Designing a minibinder against a flavin reductase-like protein

The target was a flavin reductase-like domain-containing protein from Rathayibacter, possibly a single domain of it. Its site combined a largely hydrophobic patch of strands with surrounding loops and a short stretch of helix.

Target sequence: MATLALTRIEDALAHVPSAVAAVAALVDGVPEGLVATSLSVGASFDPPLVMFAVREASTTWPLLRTSPRIGVSMLAAEQAAATHRLASRTRHSRFEGLAREEREGGAVLLGGSSLRFECSVHAETPAGDHRVVLLRVHSLEVDTAVEPLVYHRSGFRELRDAS

Starting binder, 81 residues: GDSELAQLLKAAIAVIKEEPDPAKVLAVIQRTLLEAFRHVLENGGFDPQEAELFSQFLREKDAFLVKNFGIPSDDFDGSNN

All structures were models, and their effects on binding were computed, not measured. Each candidate carried mutations to the baseline, the best binder so far.

1. In G1S+F37Y, binder G1 had no stable contact, while F37, in helix 2, lay against target S40, M51, F52 and V132. Predicted binding improved, and this became the baseline. Y37 kept those contacts and added hydrogen bonds to the backbone of target S38 and A53. With S1 still uninvolved, the likely explanation was a hydroxyl finding polar partners without sacrificing ring packing.

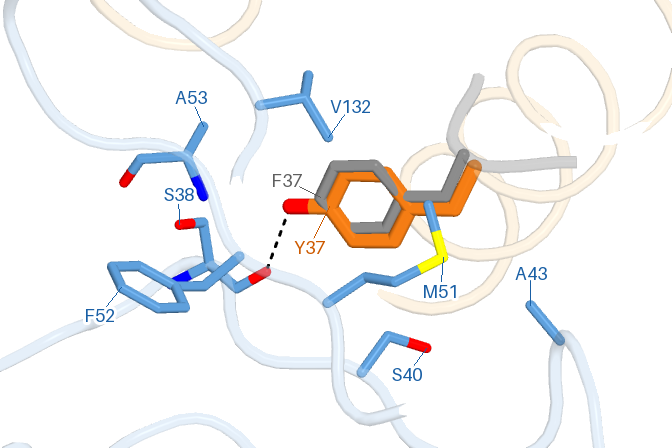
F37Y, with the old side chain gray, the new one orange, and target residues including S38, M51 and A53 blue. In every panel, a dashed line is a polar contact in that particular model; the description keeps to bonds found in a majority of the models.

2. L33M+F54E changed a helix 2 leucine touching target S38 and a helix 3 ring touching target A127 and V132. Predicted affinity was far below the baseline's. No reliable pose emerged, so new contacts were unknown. Placing a charge against nonpolar side chains was a plausible cause.

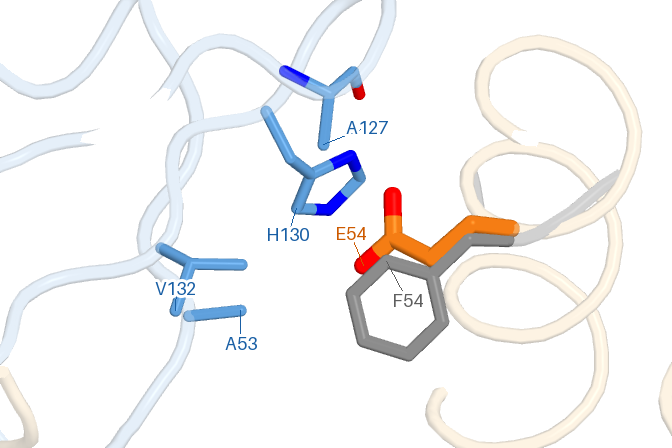
F54E, overlaid on the earlier pose, with target A53, A127, H130 and V132.

3. R59Q+D74E replaced helix 3's salt bridge partner for target D129 and a loop aspartate grazing target V35 to S38 and A53. The modelled interaction was weakened. Q59 hydrogen-bonded to target D129, E74 remained marginal, and binder D77 lost its backbone hydrogen bond with target T60. A neutral amide may have been a poor substitute for the charge pair.

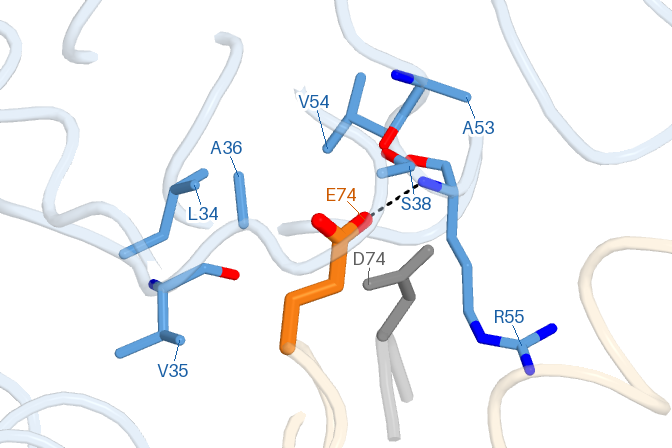
D74E beside target V35, A36, A53 and R55.

4. F76Y+D77S altered the C-terminal loop, where F76 brushed target A87 and D77 made a backbone hydrogen bond with target T60. Predicted binding was enhanced, and both mutations joined the baseline. Y76 lightly touched target R55, A57, S58 and T59, while S77 rested on target A57. The loop perhaps settled more comfortably, but these modest contacts did not clearly explain the gain.

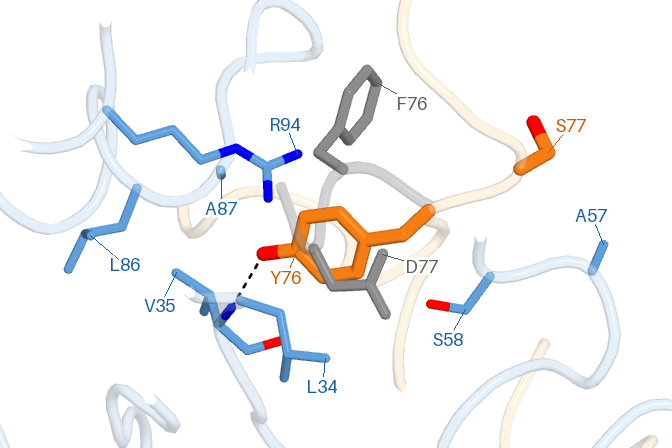
F76Y+D77S, with the old binder overlaid on the new pose, near target A57, S58 and A87.

5. R59L+D62T replaced two helix 3 charges: R59 paired with target D129, and D62 paired with target R55 and hydrogen-bonded to target T37. The mutations loosened predicted binding. L59 leaned on target H130, which also gained a hydrogen bond from binder S55, while T62 made no lasting contact. These additions apparently could not repay two lost salt bridges.

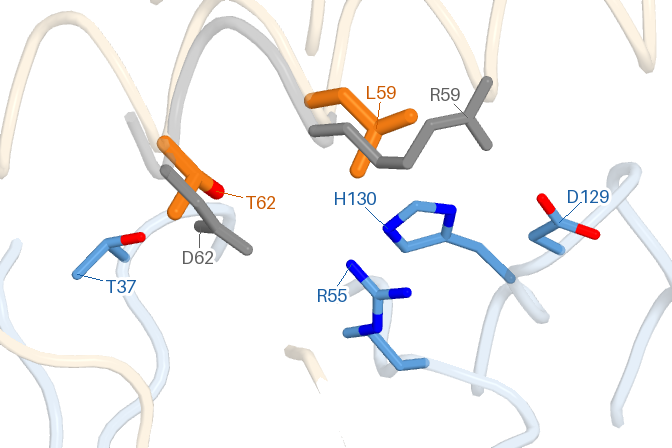
R59L+D62T with target T37, R55, D129 and H130.

6. In Q30E+L58T, binder Q30 had skimmed target P17 and S18 from helix 2, and L58 had met target A53 and H130 from helix 3. Predicted binding deteriorated sharply, and the binder could not be placed with confidence. Threonine, shorter and more polar, may have filled leucine's space poorly, though the new charge could also have contributed.

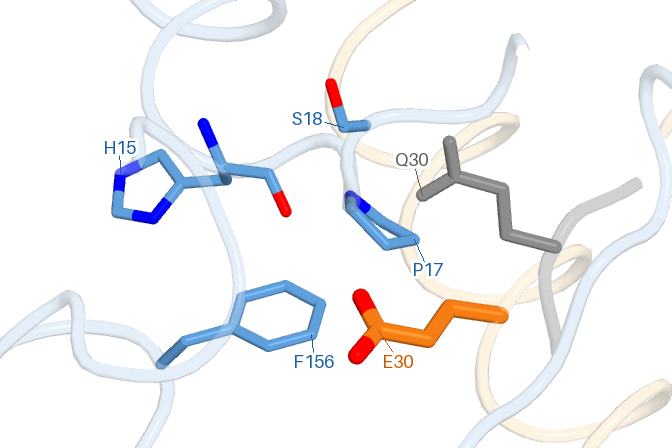
Q30E near target H15, P17, S18 and F156.

7. L33Y+L58A enlarged the residue against target S38 and shortened the one against target A53 and H130. Computed affinity was lower than the baseline's. Y33 still touched target S38, but A58 reached only H130, and binder V40 lost target M51. Binder F54 picked up target A53, yet the small alanine probably left the interface less well filled.

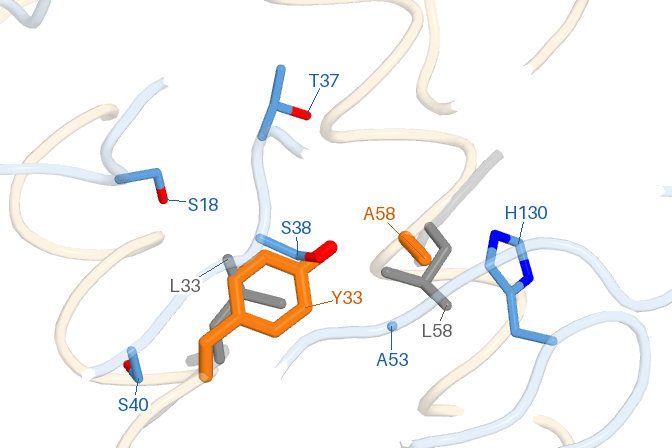
L33Y+L58A with target S38, S40, A53 and H130.

8. F54V+K61E changed the ring on target A127 and V132 and a helix 3 lysine that hydrogen-bonded to target T37 and lay along S38. The predicted interaction was greatly weakened. V54 retained only target A127, and E61 merely grazed the lysine's partners. Valine probably lacked the reach, and glutamate could not donate a hydrogen bond as lysine did.

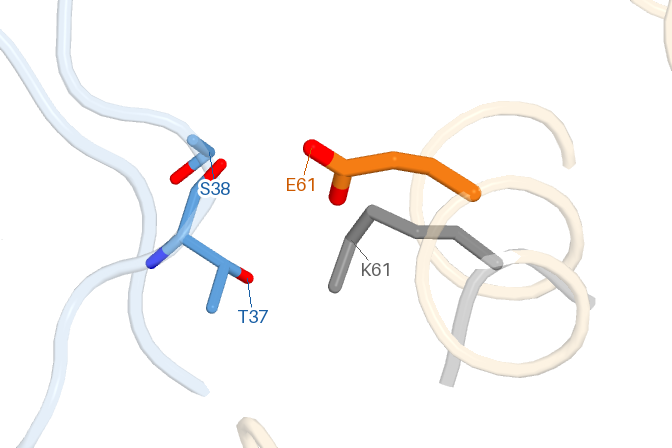
K61E beside target T37 and S38.

9. R38Y+K61V replaced a helix 2 arginine resting on target A43 and the lysine contacting target T37 and S38. A large predicted impairment followed. Y38 kept the contact with target A43, whereas V61 had no persistent partner. Losing lysine's length and polar tip seemed the likelier cause, although neither mutation was tested alone.

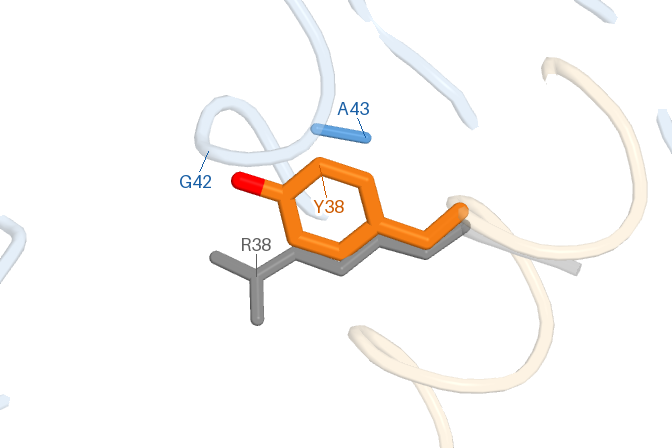
R38Y beside target G42 and A43.

10. S55Q+R59N altered a helix 3 serine skirting target A127 to H130 and the arginine paired with target D129. The mutations loosened predicted binding severely, leaving no trustworthy pose to inspect. Asparagine could not supply the salt bridge, and the larger glutamine may have crowded the target loop.

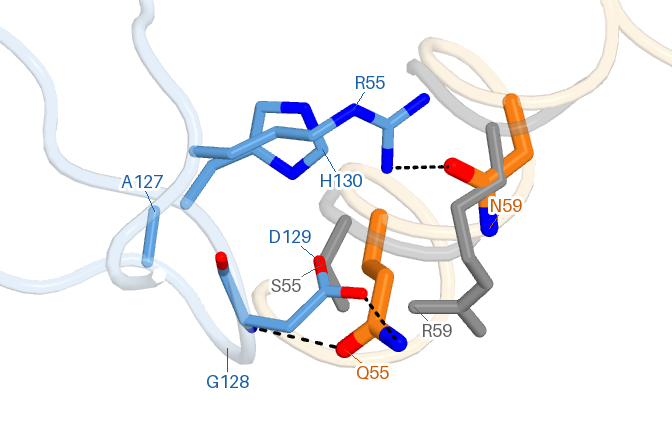
S55Q+R59N with target A127, G128, D129 and H130.

11. In Q30R+F46E, binder Q30 had lightly touched target P17 and S18, while F46, in the loop between helices 2 and 3, had covered target A127 and V132. Predicted binding deteriorated greatly. The pose shifted, with R30 hydrogen-bonding to the backbone of target A14, V16 and P17, and E46 making no stable contact. The new bonds apparently could not offset the lost hydrophobic packing.

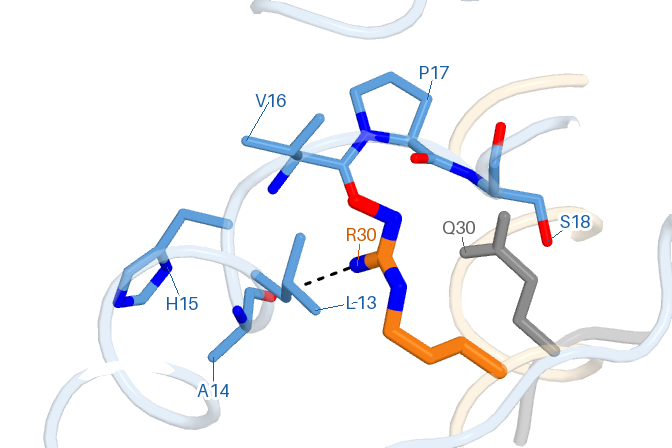
Q30R with target A14, V16, P17 and S18.

12. L41F+F46D changed a helix 2 leucine nestled against target A43, L49 and M51, and the ring on target A127 and V132. Modelled affinity fell far below the baseline's. In a shifted pose, F41 touched target L134 instead, D46 was disengaged, and binder L34 and R38 lost target A43. Extra bulk at one position and lost packing at the other may both have unseated the binder.

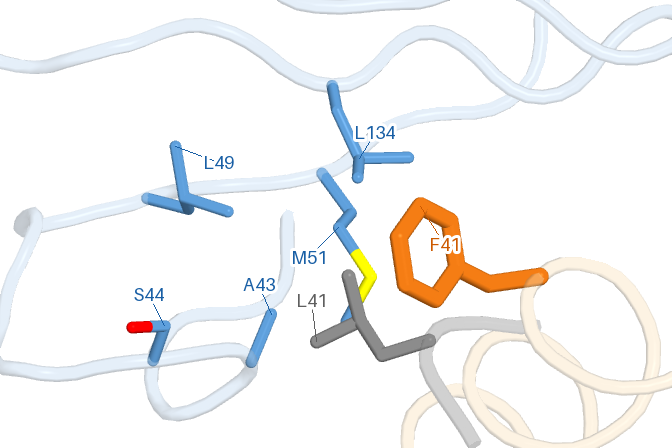
L41F with target A43, L49, M51 and L134.

13. Y37S+L58H replaced the tyrosine that lay on target S40, M51, F52 and V132 and bonded to the target backbone, plus the leucine on target A53 and H130. The computed interaction was much weakened. H58 kept leucine's partners, but S37 touched only target M51, which binder V40 and L41 both lost. Removing the ring probably hollowed out the hydrophobic core.

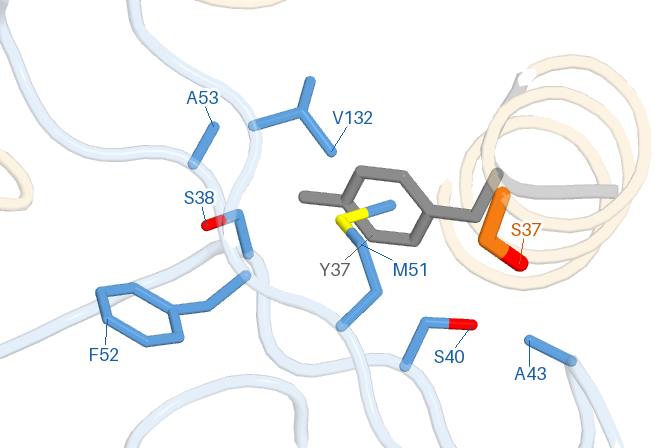
Y37S with target S38, S40, M51, F52, A53 and V132.

14. Y37L+R38Y changed the same tyrosine and the neighboring arginine on target A43. Predicted binding was impaired. L37 met target S40, A43 and M51 but lost F52, V132 and both backbone hydrogen bonds, while Y38 stayed on target A43. Leucine seemed to supply some of tyrosine's packing but none of its polar anchoring.

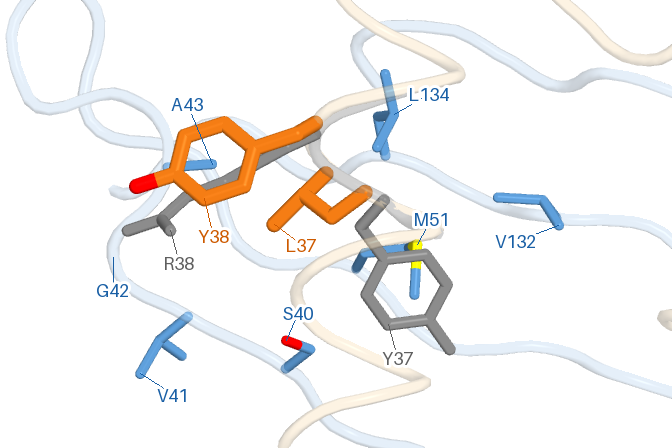
Y37L+R38Y with target S40, A43, M51 and V132.

15. F46K+Y76W replaced the ring on target A127 and V132 and the loop tyrosine brushing target R55 and A57 to T59. The mutations loosened predicted binding considerably. W76 settled against target R55 and A57, but K46 found no steady partner, and binder F54 lost target A127. A positive charge appeared no better suited to this nonpolar spot than a negative one.

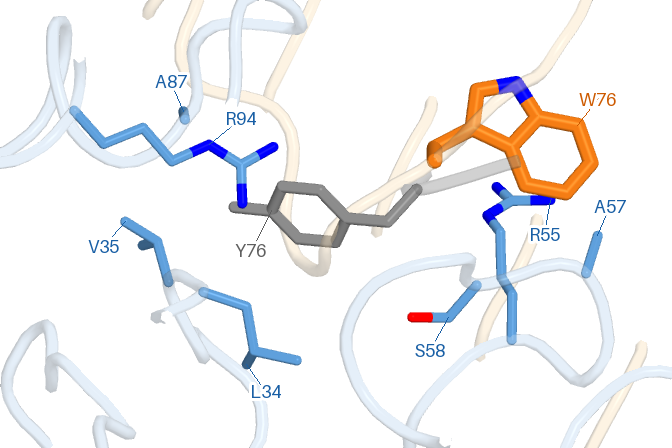
Y76W with target R55, A57, S58 and A87.

16. F46I+Y76L swapped those same two rings, one on target A127 and V132 and one near target A57, for aliphatic side chains. Predicted binding deteriorated markedly. I46 held only target A127, L76 just grazed target A87, and binder V40 and L41 lost target M51. Hydrophobicity without phenylalanine's size and shape was probably insufficient at position 46, though L76 may have shared responsibility.

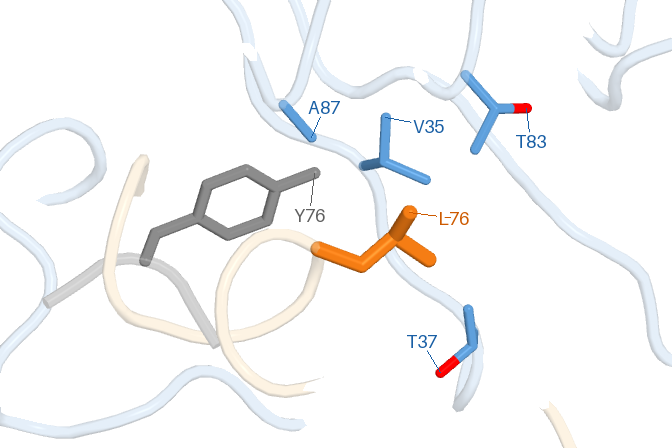
Y76L, with the old binder overlaid on the new pose, near target V35, T37, T83 and A87.

The best design was candidate 4, carrying G1S+F37Y+F76Y+D77S, with a confidently modelled interface and far better predicted binding than the start.

Final binder: SDSELAQLLKAAIAVIKEEPDPAKVLAVIQRTLLEAYRHVLENGGFDPQEAELFSQFLREKDAFLVKNFGIPSDDYSGSNN

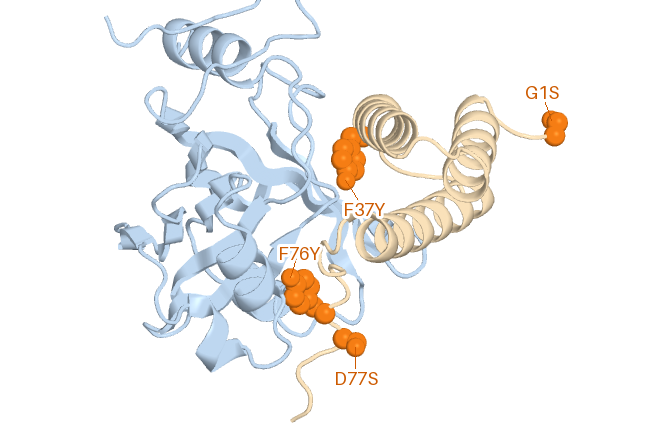
The final complex, with the target pale blue, the binder pale orange and the side chains differing from the start as orange spheres.

Mutations always came in pairs, so individual preferences remained inferences. The predictions favored a hydrophobic core built on binder Y37, whose ring covered target M51, F52 and V132 while its hydroxyl could reach the target backbone. Around it they favored phenylalanines at binder 46 and 54 against target A127 and V132, and leucines at binder 41 and 58 against target M51 and A53, respectively.

At the polar edge, they favored binder R59 opposite target D129, binder D62 opposite target R55, and binder K61 bonded to target T37. Binder Y76 and S77 suited the loop near target A57, for less clear reasons. The changes to avoid, by these predictions, were shrinking or charging the core residues, enlarging binder L41, and giving up the salt bridges or the lysine's hydrogen bond. Extra contacts at the periphery never made up for a disrupted core.